A tryptophan is the most distinctive residue of this site, a broad aromatic on a helix in a neighbourhood crowded with acidic side chains. It belongs to the target, a bacterial DUF1877 family protein; the binder was a nanobody. All structures and outcomes here were computed, not measured, and experiments might disagree with them. Residues were numbered sequentially along each chain.

Target sequence: MKILLDLDKMWDALHFVLTGVGSSEPIKNNPLSEAVVGLVPIEDVEEYLAYTEKSRVKDIVLALEHFDIEKAMENFSMEECQKADLYPDIWDYEEEADEIKEELMDCFQNLKDFYKKIVEANGNVLVTIC

Starting nanobody, the first reference: EVQLVESGGGLVQAGESLRLSCAASGSIATFHTVGWYRQPPGKQREGVAAIDKDGETYYAESVKGRFAISKANAKNTVYLQMNSLRPEDTAVYYCKVRGFPPKYWGQGTQVTVSS

Here is the predicted structure of the unmutated complex.
Amino acid sequence: MKILLDLDKMWDALHFVLTGVGSSEPIKNNPLSEAVVGLVPIEDVEEYLAYTEKSRVKDIVLALEHFDIEKAMENFSMEECQKADLYPDIWDYEEEADEIKEELMDCFQNLKDFYKKIVEANGNVLVTIC
Amino acid sequence: EVQLVESGGGLVQAGESLRLSCAASGSIATFHTVGWYRQPPGKQREGVAAIDKDGETYYAESVKGRFAISKANAKNTVYLQMNSLRPEDTAVYYCKVRGFPPKYWGQGTQVTVSS
Repeated sequence: MKILLDLDKMWDALHFVLTGVGSSEPIKNNPLSEAVVGLVPIEDVEEYLAYTEKSRVKDIVLALEHFDIEKAMENFSMEECQKADLYPDIWDYEEEADEIKEELMDCFQNLKDFYKKIVEANGNVLVTIC
Repeated sequence: EVQLVESGGGLVQAGESLRLSCAASGSIATFHTVGWYRQPPGKQREGVAAIDKDGETYYAESVKGRFAISKANAKNTVYLQMNSLRPEDTAVYYCKVRGFPPKYWGQGTQVTVSS
């Protein structure tokens, strides 16, 4: 059985919320960064592709479980997202902020639930951004 | 690489309309977001309007009801219809396309609105 998650347009902003930097700057040995962009990039493909072995997935779950998303959302700033030049360039439209925060909280919970299911299934993870 | 060229700017009187065009040298259909930005004299560049690949549109509060963004993917062109122009709309207007990872800016076109 395959378990799928689609973060839609929010992966870059979620990476920024989790780590303080956009997804174009992955952080080595950081399970919060790895949760969004994967652990091992696969070279020689047109689209972004990265692989995370099952042995690492449990560490990612622990990091997501300890992350205080409510605190992060209290500090969430559309202006900081704009300054970080985050995909997909919706950060100048301040009236969207409440909806975006709600979407980010949903994306975080879905991400955490996804990795928990992978641990239960003893699975590996493949991440693509296209 | 995609090059973007804006046109349609100029000098107009308050209350008049202009239509800006942004011609792309390649396909714009694959970019998630296409948008218009402006830089008023002595101020920072700011987002004016955007349209995503699902057709959802976003507008700065100062232009809602007066400006309309659209795109014609088959023509690789983005438009900004600007109605009921005000002196405060005076700025250099830029188009931008945003994908992952590619992003490209145009060189800008001047819009000047006299009272």

The tryptophan is the target's Trp11. In the starting model, the binder's Phe100, in CDR3, packed against it and against the target's Tyr87 and Ile129. Around this patch lay the target's acids, including Asp85, Asp89, Glu95 and Glu96. The binder's Lys96, Arg98 and Lys103, all in CDR3, formed salt bridges with Asp85, and the first two also reached Asp89. Framework Lys64 paired with Glu95.

The first mutant carried two substitutions, serine in place of Thr33 in CDR1 and arginine in place of Lys96 in CDR3. It scored far below the reference, which was kept. Yet Ser33 still hydrogen-bonded to the backbone of the target's Pro88, and Arg96 kept the salt bridges to Asp85 and Asp89. His32 lost its packing on the target's Lys9 and Pro88, but the contacts gave no clear reason for so large a predicted loss.

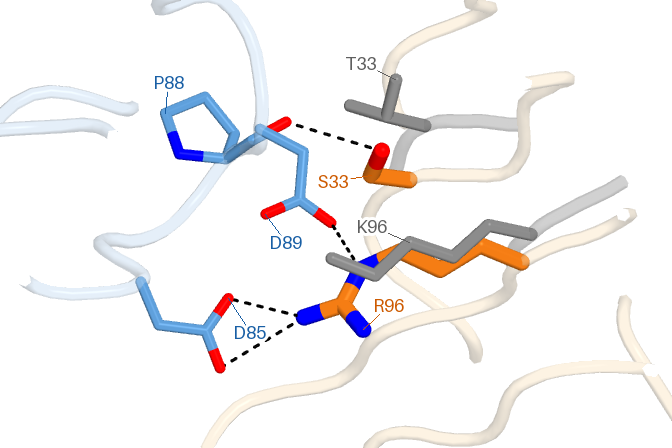
Binder substitutions T33S and K96R near the target's Asp85, Pro88 and Asp89, with the old side chains gray, the new ones orange and the target's residues blue. Only one of the repeated predictions is pictured each time, with dashes for its possible hydrogen bonds; some don't hold up in repeat predictions, and the text doesn't count them.

Next came isoleucine in place of Phe100. The modelled interface improved, and this mutant became the reference. Phe100 had packed on the target's Trp11, Tyr87 and Ile129; Ile100 held all three and added Cys130. A smaller, branched greasy side chain probably suited this mixed aromatic and aliphatic patch better than a flat ring.

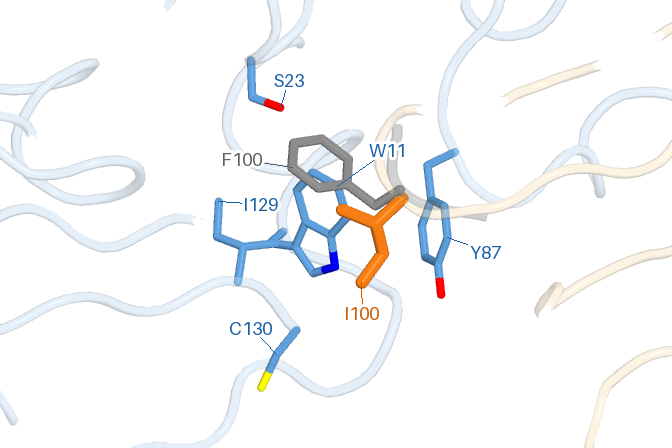
Binder substitution F100I beside the target's Trp11, Tyr87, Ile129 and Cys130.

Aspartate in place of Tyr58, in CDR2, was then tried alone. The predicted loss was large, and the reference did not change. Tyr58 had packed on the target's Ile90, Tyr93 and Glu96, whereas the Asp58 mutant could not be placed reliably. The likely reason is that aspartate gave up the aromatic surface and brought a negative charge towards Glu96.

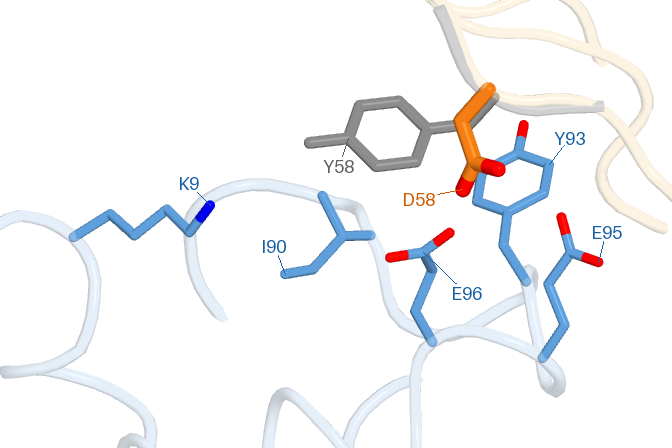
Binder substitution Y58D, laid onto the earlier design's pose, near the target's Ile90, Tyr93 and Glu96.

Another mutant put phenylalanine in place of Tyr58 and also in place of Ile100. It was expected to be a weaker binder than the reference, which stood. Phe58 kept the contacts with Ile90, Tyr93 and Glu96, while Phe100 lost the one with Cys130. Undoing the earlier change at position 100 probably accounted for at least part of the loss; what Phe58 contributed could not be separated.

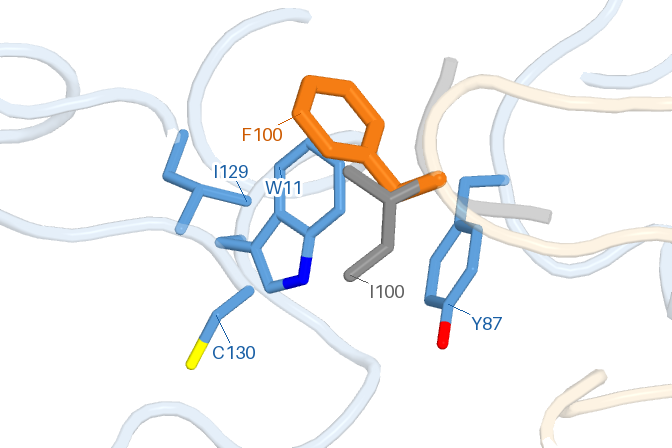
Binder substitution I100F beside the target's Trp11, Tyr87, Ile129 and Cys130.

Arginine in place of Thr33 was paired with tyrosine in place of Arg98. The modelled interface deteriorated badly, so the mutant was dropped. Arg98 had bridged the target's Asp85 and Asp89, hydrogen-bonded to the backbone of Asp85 and Leu86, and packed along Tyr87, Pro88 and Asp89. With both changes no trustworthy placement emerged. Tyrosine cannot replace arginine's positive charge, a plausible cause, though Arg33 may have done harm too.

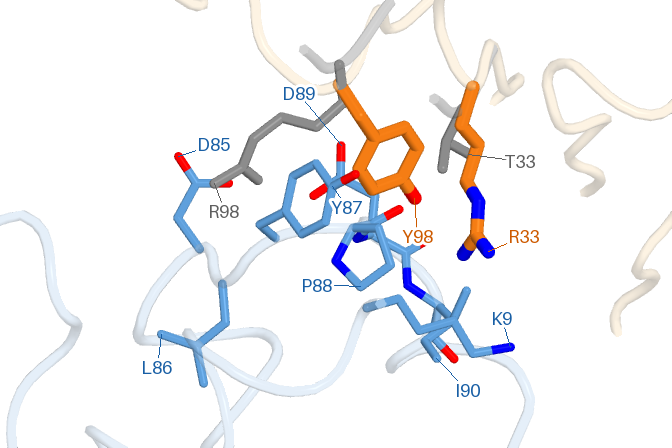
Binder substitutions T33R and R98Y, laid onto the earlier design's pose, near the target's Asp85, Tyr87, Pro88 and Asp89.

Phenylalanine in place of Tyr59, in CDR2, was combined with methionine in place of Gly99, in CDR3. This mutant fell far below the reference in the predictions and was not carried forward. Before and after, residue 59 only grazed the target's Tyr93 and residue 99 only grazed Tyr87. The contacts therefore left the result unexplained, and the two substitutions were not tested apart.

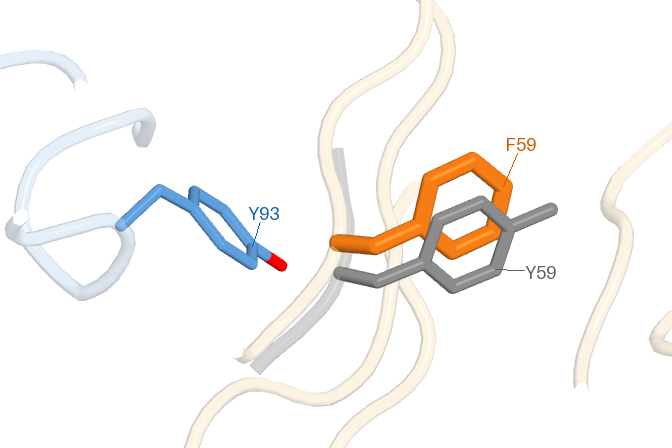
Binder substitution Y59F near the target's Tyr93.

Serine in place of Thr33 returned, this time with aspartate in place of Gly99. Again there was a large predicted loss, and the reference held its place. Ser33 now hydrogen-bonded to Asp89 instead of the backbone of Pro88, and Asp99 made no lasting contact. In CDR2, Asp52 and Asp54 gained contacts with the target's Lys9. A new negative charge in a loop facing acids may have been unfavourable, but Ser33 was present as well.

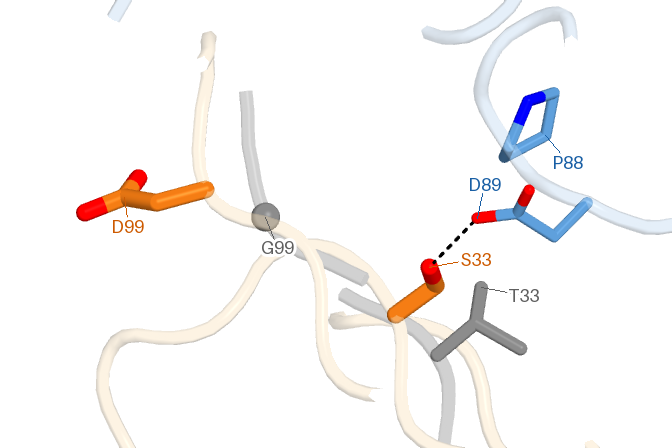
Binder substitutions T33S and G99D near the target's Pro88 and Asp89.

The following mutant had tyrosine in place of Arg98 and phenylalanine in place of Ile100. It was expected to be a much weaker binder, and the reference remained. Neither new side chain could be positioned with confidence. Losing arginine's charge beside Asp85 and Asp89 was again a likely contributor, alongside the return of the ring at position 100.

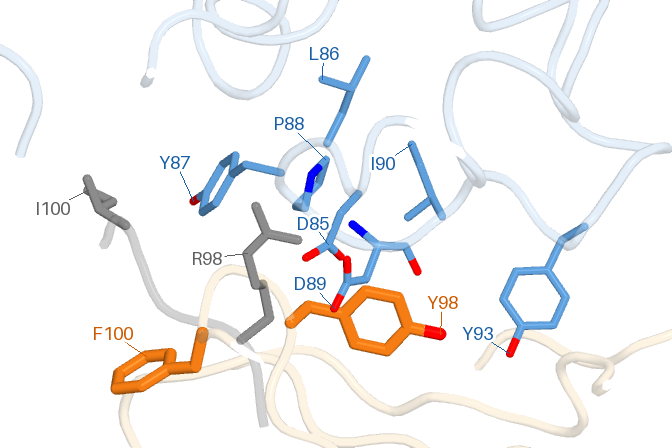
Binder substitutions R98Y and I100F, laid onto the earlier design's pose, near the target's Asp85, Tyr87, Pro88 and Asp89.

Glycine in place of Thr30, in CDR1, was joined by lysine in place of Glu56, in CDR2. The result was a predicted gain, and the pair entered the reference. Residue 30 had no steady contact in either form. Glu56 had sat close to the target's Glu96, like charge facing like; Lys56 formed salt bridges with Glu96 and Glu99. That charge reversal offers the natural explanation, although the glycine was never tested separately.

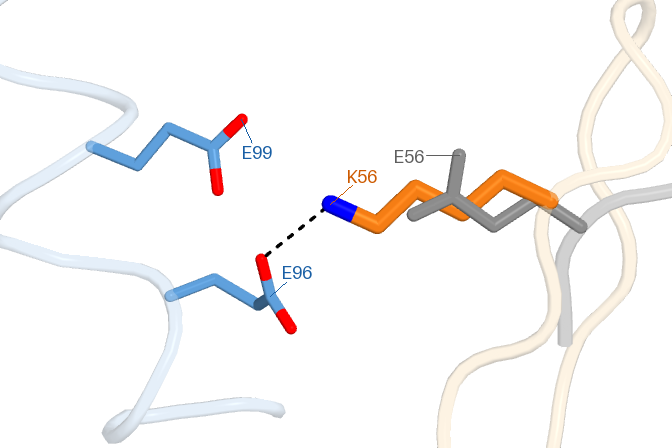
Binder substitution E56K near the target's Glu96 and Glu99.

Leucine in place of Thr57, in CDR2, came with alanine in place of Pro102, in CDR3. This mutant scored above the reference and replaced it. Neither position steadily touched the target before or after, so the contacts did not show where the improvement came from, or which substitution mattered.

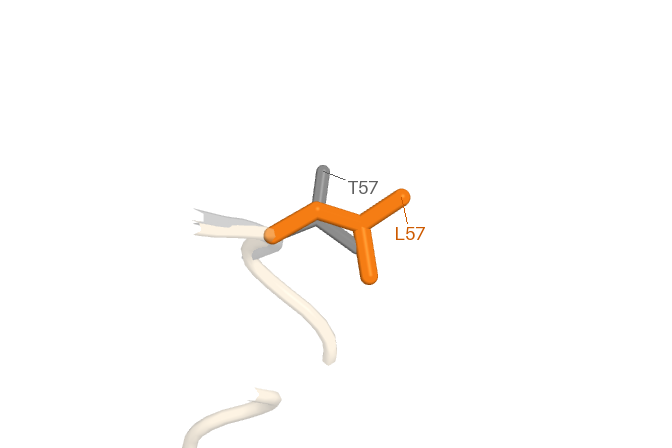
Binder substitution T57L, with no target residue close enough to be drawn.

Next, aspartate in place of Tyr59 was combined with glycine in place of Lys96. The modelled interface deteriorated, and the reference was retained. Asp59 lay close to the target's Glu95, a like charge. Gly96 made no steady contact, giving up the salt bridges to Asp85 and Asp89, although Lys103 picked up one with Asp89. Both changes made the binder more negative against an acidic surface, which probably hurt; their shares stayed unknown.

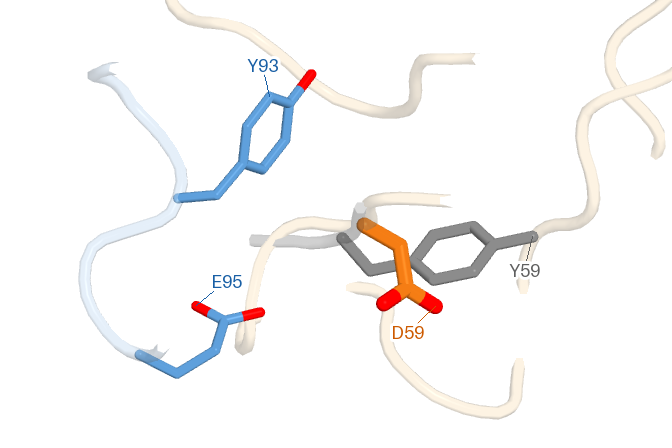
Binder substitution Y59D near the target's Tyr93 and Glu95.

Serine in place of Asp52, in CDR2, was tested alone. It brought a predicted loss, and the reference was unchanged. Asp52 had formed a salt bridge with Lys9, one of the target's few basic residues here, while Ser52 touched nothing steadily. Nearby, Lys53 also lost its salt bridge with the target's Asp8. Serine has no charge to offer Lys9, which probably explains the decline.

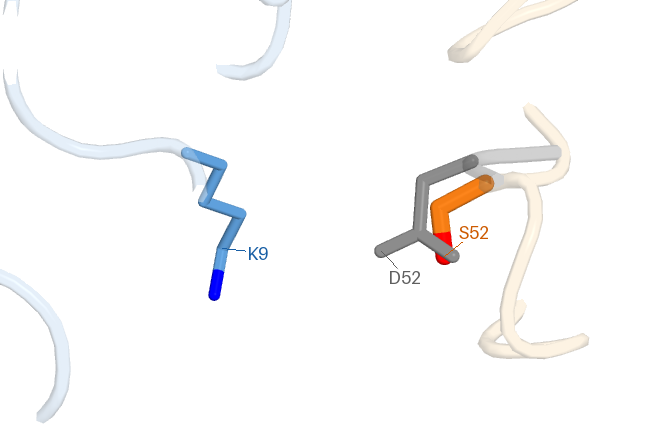
Binder substitution D52S near the target's Lys9.

Threonine in place of Lys56 was made together with tyrosine in place of Ile100. The mutant scored far below the reference and went no further. The model had no dependable position for either residue. Thr56 could not form lysine's salt bridges with Glu96 and Glu99, and Tyr100 put a polar ring where Ile100 had packed on Trp11, Tyr87, Ile129 and Cys130. Either change may have contributed.

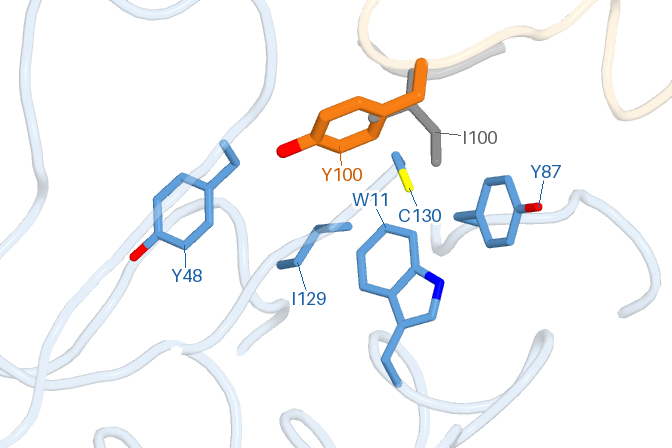
Binder substitution I100Y, laid onto the earlier design's pose, near the target's Trp11, Tyr87, Ile129 and Cys130.

Tyrosine in place of Thr33 was a single substitution. It was expected to be a weaker binder, so the reference stayed. Thr33 had hydrogen-bonded to the backbone of Pro88; Tyr33 instead bonded to the backbone of Asp89 and packed on both residues. Lys96, however, no longer packed on Asp89. Perhaps the larger side chain disturbed its neighbours, since its own contacts had grown.

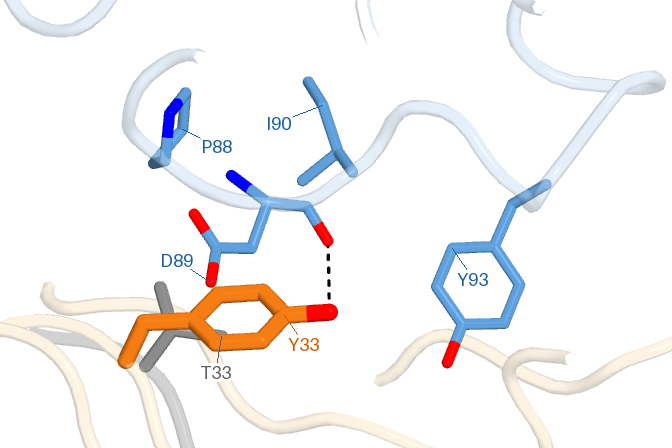
Binder substitution T33Y near the target's Pro88, Asp89, Ile90 and Tyr93.

Aspartate in place of His32, in CDR1, left the prediction about level with the reference, which was not replaced. By this stage His32 hydrogen-bonded to and packed on the target's Tyr87, and Asp32 did both as well. The preserved contacts fit the absence of any real change.

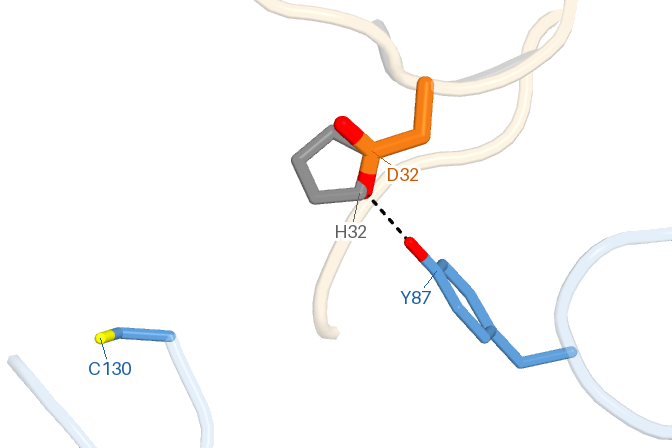
Binder substitution H32D near the target's Tyr87 and Cys130.

The same aspartate in place of His32 was then joined by serine in place of Lys53, in CDR2. This mutant, too, was predicted to be roughly equal to the reference, and it was not adopted. Asp32 kept its contacts with Tyr87. Lys53 had bridged Asp8 and packed on Lys9; Ser53 hydrogen-bonded to Lys9 instead. Losing the bridge may have been offset because Asp54 no longer sat close to Asp8, a like charge.

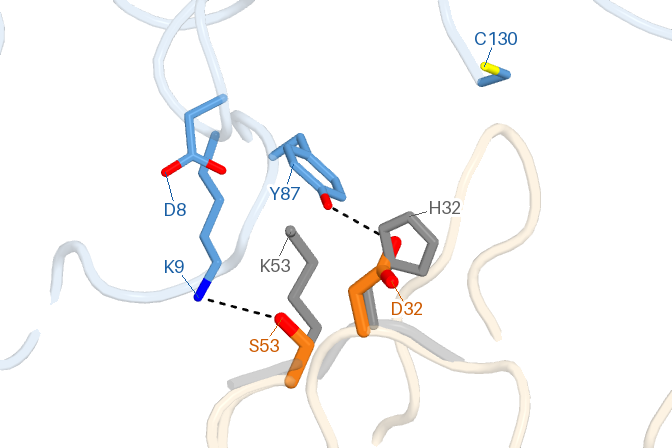
Binder substitutions H32D and K53S near the target's Asp8, Lys9, Tyr87 and Cys130.

Leucine in place of Tyr58 was paired with tyrosine in place of Arg98. The predicted loss was large, and the reference was kept. Tyr58 had packed on Ile90, Tyr93 and Glu96, and Arg98 had bridged Asp85 and Asp89; neither replacement settled into a reliable position. An aromatic ring and a positive charge were lost together, so the damage could not be assigned to one.

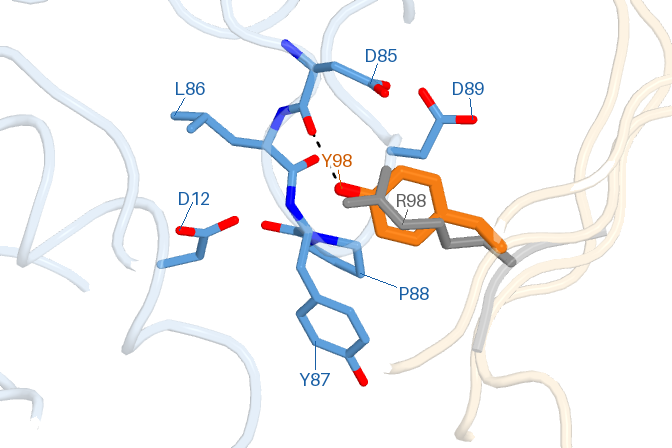
Binder substitution R98Y, near the target's Asp85, Leu86, Tyr87, Pro88 and Asp89.

The overall best was therefore the reference that had stood since leucine 57 and alanine 102 were added. It combined Gly30, Lys56, Leu57, Ile100 and Ala102, and was predicted to be far better than the starting nanobody.

Final design: EVQLVESGGGLVQAGESLRLSCAASGSIAGFHTVGWYRQPPGKQREGVAAIDKDGKLYYAESVKGRFAISKANAKNTVYLQMNSLRPEDTAVYYCKVRGIPAKYWGQGTQVTVSS

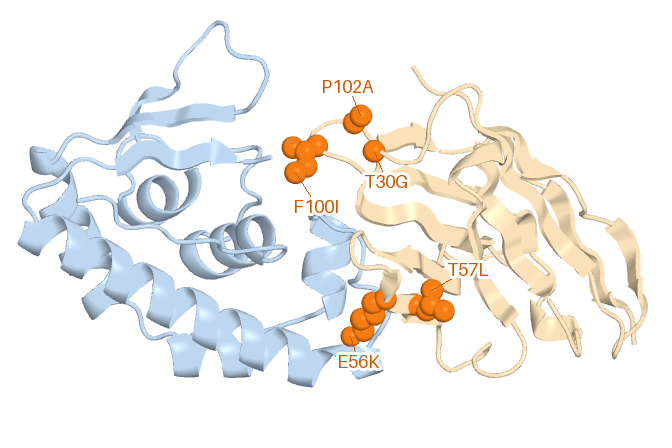
The whole final complex, target pale blue and binder pale orange, with the side chains that differ from the start as orange spheres.

What the predictions favored on this target was positive charge facing its acids, around one compact greasy contact. Position 100 carried that contact: isoleucine suited Trp11, Tyr87, Ile129 and Cys130 better than phenylalanine, and tyrosine appeared only in a mutant that fared badly. Arg98 looked important opposite Asp85 and Asp89, since every mutant with tyrosine there did far worse, though always with a second change. Lysine was favored at 96, but arginine and glycine were tried only in company. Lysine at 56 probably helped by meeting Glu96 and Glu99.

Position 58 wanted an aromatic side chain against Ile90 and Tyr93; aspartate there is best avoided, and leucine looked doubtful. Asp52 earned its place opposite Lys9, an exception to the rule of positive charge. Threonine was the safest choice at 33, where tyrosine lost ground alone and serine and arginine did so in pairs. Position 32 tolerated histidine or aspartate. Added acids near Glu95 and Glu96 are a poor bet, and changes at Gly99 carried risk the contacts did not explain. The gain that came with Leu57 and Ala102 is a reminder that contacts alone do not account for every prediction.